Changing a nanobody against a RidA family protein

The target is a RidA family protein from Bacteroidota.

Target sequence: MSDQINYINPEGLFKSPAFSQAVTVQGKGKTIYIGGQNAADAEAKLVGCDDIGKQTEQAMKNIQLILEACGAGFQHLVKMTIFMVDGQDVMKGFEASQKFLGQSKNPPAVSVVKVAALGRPEYLVEIEGIAFLPE

Starting nanobody, numbered sequentially along the chain: QVQLVESGGGLVQAEGSLRLSCLVSGDLSVNYYLGWYRQAPGKQREFVARIDGGRSPKYADSVRGRFTISKDNSKKTLYLQMGSLQPEDTAVYYCRLELLFAYWGQGTQVTVSS

Predicted complex (target, then binder):
């Protein structure tokens, strides 16, 4: 792992395999800002109607494609923000995302936010992120 | 839904031993951290021991060498083997699962008489 990326989990804060409390990035590299991804496939069709798990899976597939286009992978994620429609089971969404993120000992910083609605009424989840690809 | 059920508490004399169990129920397909916390009357809840995903267990200084944390993945059960118990170990002991949130059991009472 590059010395340019450090995962910060202070002793006095909650510890979890699902997120780091902070991630620091310094030095030369490419910072990748990943726009919000919903459960729309390449043809803009919804994948996983009424299914937070399937929608999360599709949103993560979209992020994977974006990372690959930038020459990066999920190990380069330093921040994720997940917007989820209120009433949805956060754990089911989380479990679906772990198929992509794996059980890394160095997870990104993560925010999960409940919202009333997303850009289309059938969207249950939106995921955005920041990645860093060291030189 | 994830639920945690502690058992094994009770009354024991000083220098005695107890083994606490925590059954993790629910359908989780991902790894999580498990630990024990305790709360004595009138005190804040405090850390006792934790298993951090394949790393060596961690212990509060006050219990190091006397308590042993372990888990049986096939039974989805976390254990706390408590030895050389002292009256200061009297508390409600809580199992904690750490993932997106902290999930707590209802606790099991341990009372150590002198």
């Amino acid at each position: 792992m590059s010395d340019q990326i450090n995962y910060i989990n202070p002793e006095g804060l909650f510890k979890s395999p699902a997120f780091s409390q902070a991630v620091t990035v310094q030095g030369k590299g490419k910072t990748i800002y990943i726009g919000g991804q919903n459960a729309a496939d390449a043809e803009a069709k919804l994948v996983g109607c009424d299914d937070i798990g399937k929608q999360t899976e599709q949103a993560m597939k979209n992020i994977q494609l974006i990372l690959e286009a930038c020459g990066a992978g999920f190990q380069h994620l330093v921040k994720m923000t997940i917007f989820m429609v209120d009433g949805q089971d956060v754990m089911k969404g989380f479990e679906a995302s772990q198929k992509f993120l794996g059980q890394s000992k160095n997870p990104p910083a993560v925010s999960v936010v409940k919202v009333a609605a997303l850009g289309r009424p059938e969207y249950l989840v939106e995921i955005e992120g920041i990645a860093f690809l060291p030189e | 839904q994830v639920q945690l059920v502690e058992s094994g508490g009770g009354l024991v004399q000083a220098e005695g031993s107890l083994r606490l169990s925590c059954l993790v129920s629910g359908d989780l397909s991902v790894n999580y951290y498990l630990g024990w916390y305790r709360q004595a009357p009138g005190k804040q809840r405090e850390f006792v021991a934790r298993i951090d995903g394949g790393r060596s267990p961690k212990y509060a200084d006050s219990v190091r060498g006397r308590f042993t944390i372990s888990k049986d993945n096939s039974k989805k059960t976390l254990y706390l083997q408590m030895g050389s118990l002292q009256p200061e170990d009297t508390a409600v002991y809580y199992c904690r699962l750490e993932l997106l949130f902290a999930y707590w059991g209802q606790g099991t009472q341990v009372t150590v008489s002198s």

All the structures and shifts in binding described here come from computation, not experiment.

What happens when the nanobody takes p.Asp27Val in CDR1 and p.Tyr103Ala in CDR3?

Result: Predicted affinity decreases, and the starting design remains the running best. Binder Asp27 only grazes target Glu95, while binder Tyr103 rests against target Met91. With valine and alanine in their places, no reliable pose emerges. Losing the ring that covers the methionine may matter, but the two changes cannot be separated.

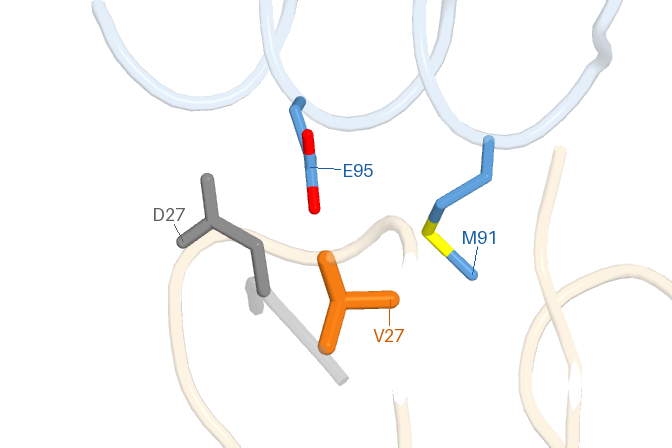
The p.Asp27Val change near target Met91 and Glu95, with the old side chain in gray, the new one in orange and target residues in blue. In every panel, a dashed line is a polar contact in that particular model; the text follows the consensus of the predictions, so the two can differ.

What about p.Asn31Arg in CDR1 with p.Glu98Asp in CDR3?

Result: This variant is predicted to bind better and becomes the running best. Like the asparagine, binder Arg31 lies against target Gln103 and hydrogen-bonds to it through its own backbone. Binder Asp98 keeps the charge of glutamate on a shorter side chain and still touches target Phe14. These unchanged contacts do not explain the gain.

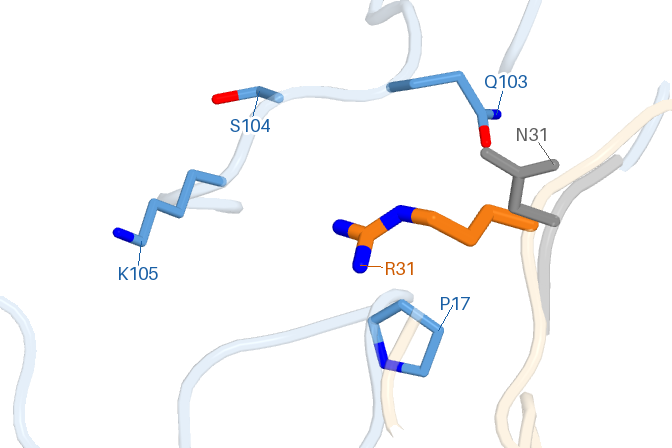
The p.Asn31Arg change, with target Pro17, Gln103, Ser104 and Lys105.

How does the binder respond to p.Asp27Gln in CDR1 and p.Leu99Pro in CDR3?

Result: It is predicted to bind much worse, so neither change is kept. Binder Asp27 has just its faint contact with target Glu95, but Leu99 sits against Met91 and Phe94 on a target helix while its backbone hydrogen-bonds to target Ser16. The variant has no dependable pose. Proline lacks an amide hydrogen and restricts the backbone, so it plausibly disrupts that bond or the loop's shape.

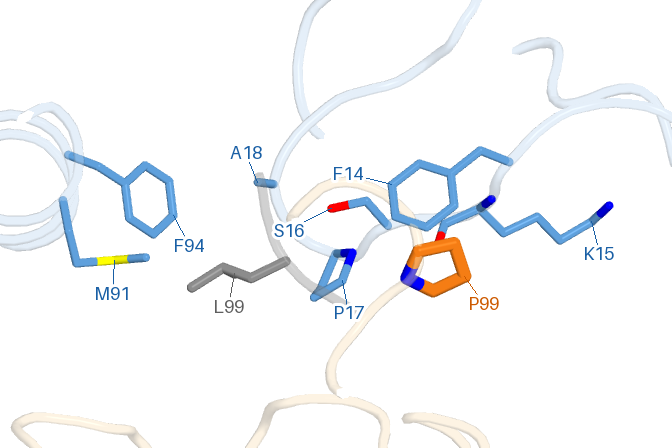
The p.Leu99Pro change laid onto the earlier design's pose, with target Phe14 through Ala18, Met91 and Phe94.

Suppose the changes are p.Leu28Ile in CDR1 and p.Leu99Ser in CDR3. What follows?

Result: Predicted affinity is essentially unchanged, and the running best stands. Binder Ile28 loses the leucine's contact with target Met91. Binder Ser99 gives up target Met91 and Phe94 but keeps the backbone bond to Ser16. Elsewhere, binder Arg31 loses its hydrogen bond, while binder Val30, Phe101 and Ala102 gain contacts with target Glu95, Val90 and Phe14, respectively. Those gains may offset the losses.

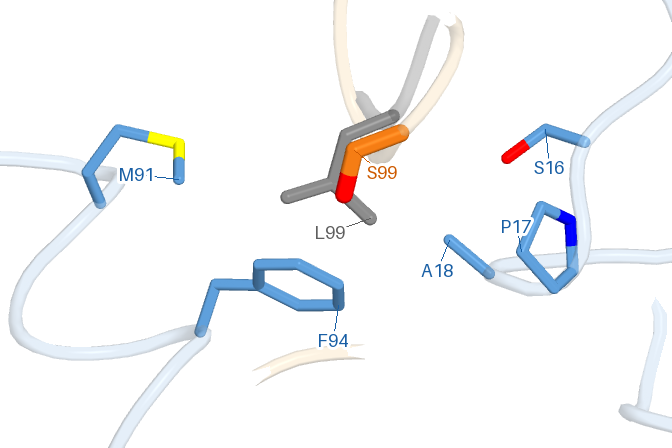
The p.Leu99Ser change, with target Ser16, Pro17, Ala18, Met91 and Phe94.

What comes of p.Ser29Arg and p.Tyr32Ser in CDR1, together with p.Arg96Glu and p.Leu100Pro in CDR3?

Result: Predicted affinity decreases sharply, and the variant is dropped. Binder Ser29, Tyr32 and Arg96 merely brush target Glu95, Pro17 and Phe14, respectively, whereas Leu100 lies against the target's hydrophobic Val90, Met91 and Phe94. No credible pose remains afterward. Proline in place of that leucine is a reasonable suspect, though the charge reversal and the other changes could also contribute.

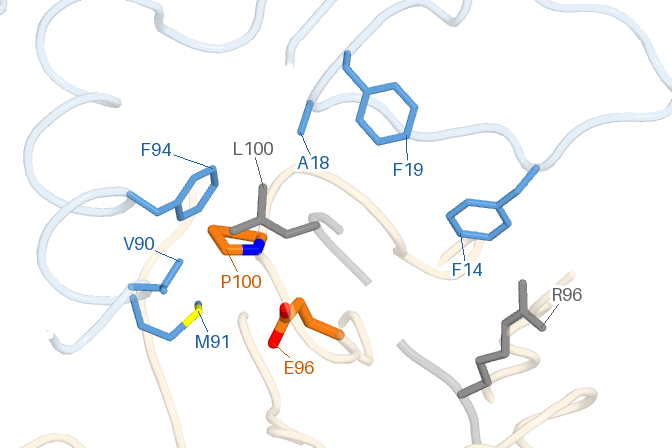
The p.Leu100Pro and p.Arg96Glu changes, with target Phe14, Ala18, Phe19, Val90, Met91 and Phe94.

How does p.Arg55Asp in CDR2 fare alongside p.Phe101Gly in CDR3?

Result: The pair brings a large increase in predicted affinity, and both changes enter the running best. Binder position 55 has no stable target contact before or after, and position 101 only skims target Phe14 either way. The pose shifts, however. Binder Val2, in the framework, meets target Met91, and binder Asp27 settles against target Glu95 with a backbone hydrogen bond. Binder Arg31 loses its bond to target Gln103, while binder Leu99 and Leu100 leave target Met91 and Phe94, respectively. Glycine's flexibility or the reversed charge may permit this new seating.

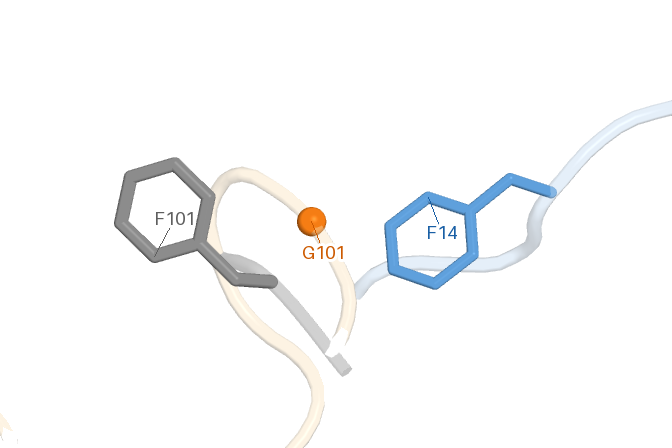
The p.Phe101Gly change beside target Phe14.

What do p.Val30Ser in CDR1 and p.Gly54Asp in CDR2 do?

Result: The binder is predicted to bind worse, so the running best stays. Binder Val30 lies against target Phe94 and Glu95; serine keeps Phe94, reaches Gln98 and hydrogen-bonds to Glu95. Binder position 54 has no lasting contact in either form. The pose moves again, bringing binder Leu28 to target Met91 and binder Ser29 into hydrogen bonds with Glu95, but the recently gained contacts of binder Val2 and Asp27 disappear. The new bonds apparently do not repay that loss.

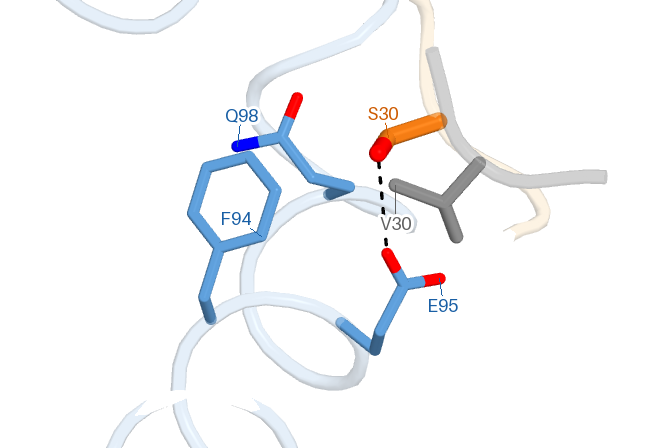
The p.Val30Ser change, with target Phe94, Glu95 and Gln98.

And if the binder takes p.Ser29Gly in CDR1 with p.Leu99Phe in CDR3?

Result: Predicted affinity decreases greatly, and this pair is set aside. Binder position 29 makes no consistent contact as serine or glycine. Binder Phe99 retains the leucine's contact with target Phe94 and its bond to Ser16, and adds Ala18 and Met91. Binder Gln1 gains a backbone bond to target Asp89, while binder Asp27 no longer rests against Glu95. The contacts hardly explain so large a drop; glycine may loosen CDR1.

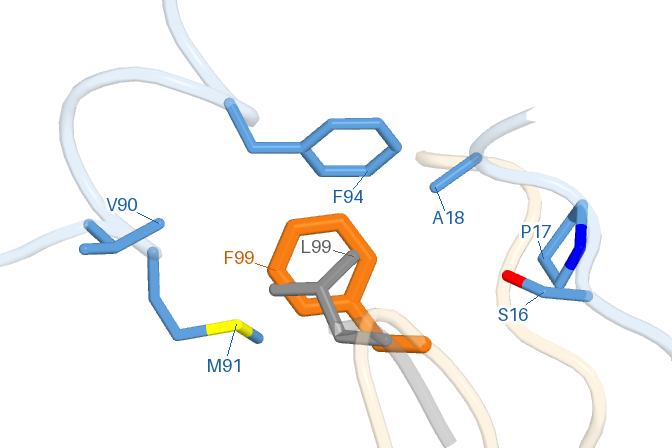
The p.Leu99Phe change, with target Ser16, Pro17, Ala18, Val90, Met91 and Phe94.

What happens when p.Val30Ser, p.Gly54Asp and p.Leu99Phe are combined with p.Tyr33Gly in CDR1?

Result: Predicted affinity increases, and all four changes pass into the running best. Binder Ser30 touches target Phe94 and Gln98 in place of Phe94 and Glu95, and Asp54 still has no regular partner. Binder Tyr33 lies along target Lys15, Ser16 and Pro17, whereas glycine scarcely reaches Pro17. Binder Phe99 keeps the Ser16 bond and extends beyond Phe94 to target Ala18, Val90 and Met91, a nonpolar surface suited to its ring, while binder Leu100 leaves Val90. Binder Arg31 gains a backbone bond to target Gln98 and a contact with Lys105, and binder Asp52 meets target Pro17.

Three of these changes also appear in variants predicted to bind worse, so context matters. Removing the tyrosine may let the target loop settle differently around the new phenylalanine, although p.Tyr33Gly is never tested alone.

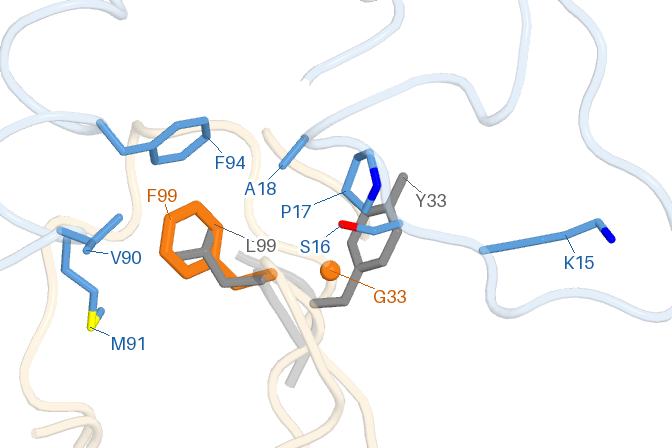
The p.Leu99Phe and p.Tyr33Gly changes, with target Lys15 through Ala18, Val90, Met91 and Phe94.

What is the effect of p.Gly33Leu in CDR1 and p.Gly101Arg in CDR3?

Result: This variant is predicted to bind far worse and is discarded. The binder's two glycines make only glancing contact with target Pro17 and Phe14, respectively, yet replacing them leaves no trustworthy pose. They may supply room or backbone freedom that this arrangement needs.

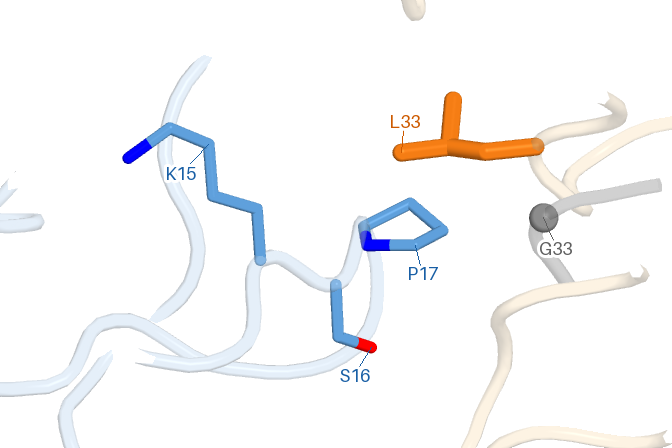
The p.Gly33Leu change, with target Lys15, Ser16 and Pro17.

Where do p.Gly33Tyr in CDR1, p.Asp52Glu in CDR2, and p.Arg96Tyr and p.Phe99Tyr in CDR3 lead?

Result: A steep decrease in predicted affinity leaves the running best in place. Beforehand, binder Asp52 contacts target Pro17, Gly33 and Arg96 sit at the fringe, and Phe99 occupies the hydrophobic patch. Afterward the pose is unresolved. Every replacement adds bulk or length, so crowding is plausible. Tyr33 is tolerated in earlier designs, but may no longer fit with its altered neighbors.

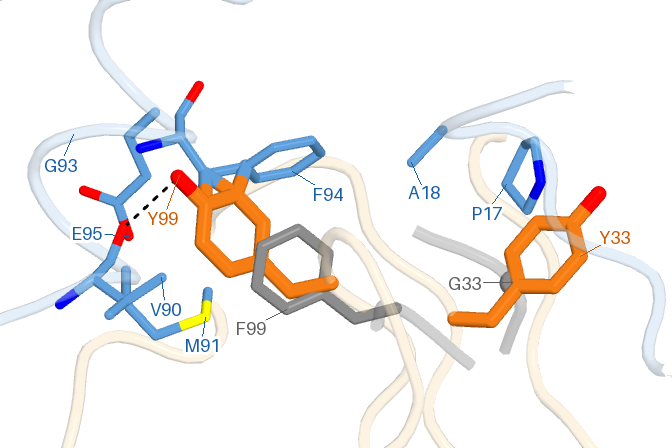
The p.Phe99Tyr and p.Gly33Tyr changes, with target Pro17, Ala18, Val90, Met91, Gly93, Phe94 and Glu95.

How about p.Ser30Arg in CDR1, p.Asp55Glu in CDR2, and p.Asp98Glu and p.Phe99Tyr in CDR3?

Result: The binder is predicted to bind much worse, and nothing is carried forward. Binder Arg30 trades target Phe94 for Glu95 while keeping Gln98. Binder Glu55 loses the contact that Asp55 now makes with the positively charged target Lys105. Binder Glu98 still touches target Phe14, and Tyr99 keeps the phenylalanine's contacts except Ala18; its hydroxyl may suit this nonpolar site poorly. Binder Arg31 also loses its bond to target Gln98 and its contact with Lys105, and binder Asp52 leaves Pro17.

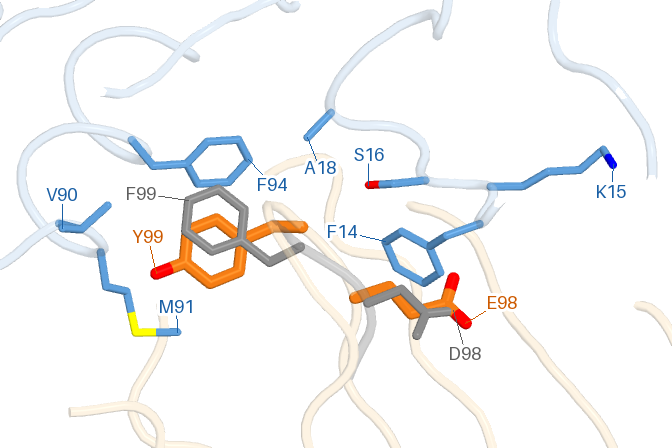
The p.Phe99Tyr and p.Asp98Glu changes, with target Phe14, Lys15, Ser16, Ala18, Val90, Met91 and Phe94.

What follows from p.Tyr32Asp in CDR1, p.Asp52Glu and p.Asp55Ala in CDR2, and p.Leu100Lys in CDR3?

Result: Predicted affinity decreases severely, so the running best holds. In that design, binder Tyr32 covers target Met91, Phe94 and Glu95 and hydrogen-bonds to Glu95, while Leu100 meets target Phe19 and Val112. Binder Asp52 and Asp55 touch target Pro17 and Lys105, respectively. The variant yields no convincing pose. An aspartate near the acidic Glu95 and a lysine among nonpolar residues are both likely liabilities.

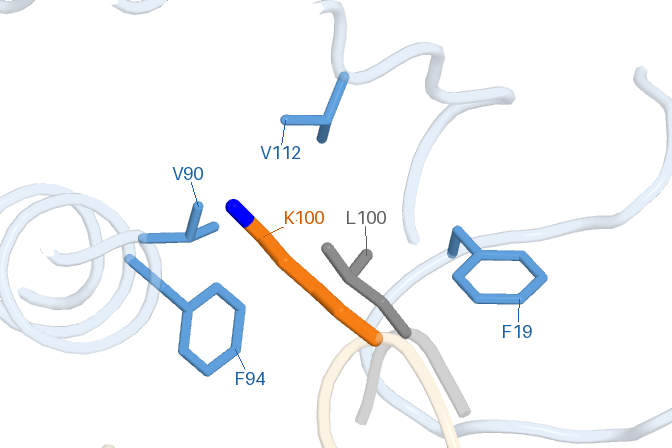
The p.Leu100Lys change laid onto the earlier design's pose, with target Phe19, Val90, Phe94 and Val112.

What do p.Ser30Arg in CDR1, p.Asp52Asn in CDR2, and p.Leu100Phe and p.Gly101Arg in CDR3 bring?

Result: This combination is predicted to bind far worse and is not kept. Binder Phe100 spreads beyond target Phe19 and Val112 to Ala18, Val90, Phe94 and Val110. Binder Arg30 leaves target Phe94 and Gln98 to bond with the backbone of target Gly102 and Ser104. Binder Asn52 has only a faint hold on target Pro17, and Arg101, like glycine, just brushes Phe14. Binder Arg31 exchanges its Gln98 bond and Lys105 contact for target Ala18 and Phe94, and binder Leu97 gains Met91, but binder Tyr32 no longer rests against Glu95. The wider hydrophobic contact seems not to compensate for rearranging CDR1.

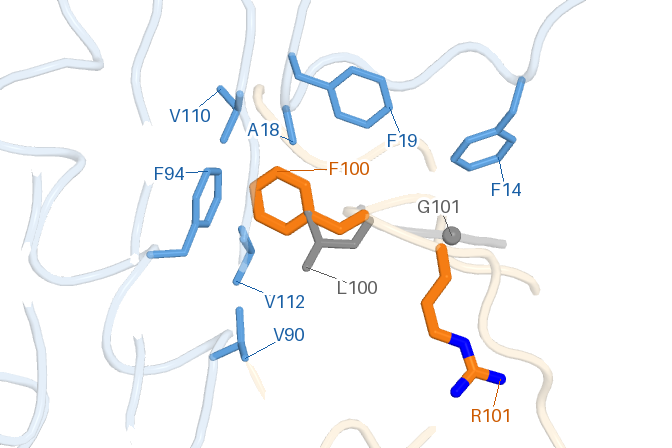
The p.Leu100Phe and p.Gly101Arg changes, with target Phe14, Ala18, Phe19, Val90, Phe94, Val110 and Val112.

What happens with p.Ser30His in CDR1 and p.Ala102Tyr in CDR3?

Result: Predicted affinity decreases greatly, and the running best is retained. Binder His30 swaps target Phe94 for Glu95 and keeps Gln98. Binder Tyr102 preserves the alanine's contact with target Phe14 and adds a hydrogen bond to the backbone of Lys15. However, binder Arg31 loses its Gln98 bond and Lys105 contact, and binder Asp52 loses Pro17. The Arg31 losses also accompany both Arg30 variants, suggesting that a large residue at binder position 30 displaces its neighbor.

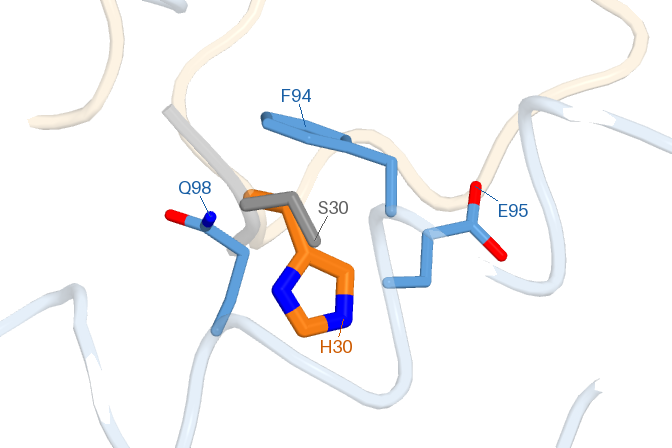
The p.Ser30His change, with target Phe94, Glu95 and Gln98.

The overall best design carries p.Val30Ser, p.Asn31Arg, p.Tyr33Gly, p.Gly54Asp, p.Arg55Asp, p.Glu98Asp, p.Leu99Phe and p.Phe101Gly. It is predicted to bind far better than the starting nanobody, with a confidently modelled interface.

Its sequence is: QVQLVESGGGLVQAEGSLRLSCLVSGDLSSRYGLGWYRQAPGKQREFVARIDGDDSPKYADSVRGRFTISKDNSKKTLYLQMGSLQPEDTAVYYCRLDFLGAYWGQGTQVTVSS

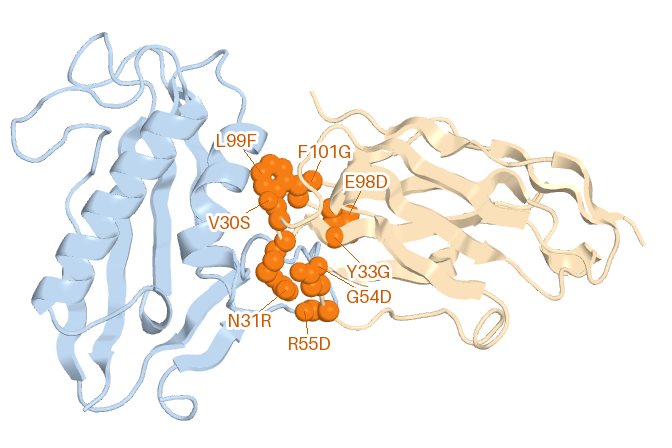
The whole final complex, with the target in pale blue, the binder in pale orange and side chains that differ from the start as orange spheres.

What does this target want from a binder? The predictions favor nonpolar side chains at the center: Phe99 against target Ala18, Val90, Met91 and Phe94, with its backbone bonded to Ser16, and Leu100 against target Phe19 and Val112. Along the target helix, they favor binder Tyr32, whose ring covers Met91 and Phe94 and which hydrogen-bonds to Glu95, supported by binder Val2 and Asp27. A small residue at binder position 30 appears to let Arg31 bond to target Gln98 and reach Lys105. At the edges, short acidic side chains at binder positions 52, 55 and 98 meet target Pro17, Lys105 and Phe14, respectively, and glycines at 33 and 101 seem to give this pose room.

The predictions weigh against proline at binder positions 99 and 100, tyrosine at 99, charge at 32 or 100, and bulk at 30, 33 or 101 in this arrangement. Because every variant combines changes, these preferences are inferences, and an added contact is best judged by what it costs elsewhere in the interface.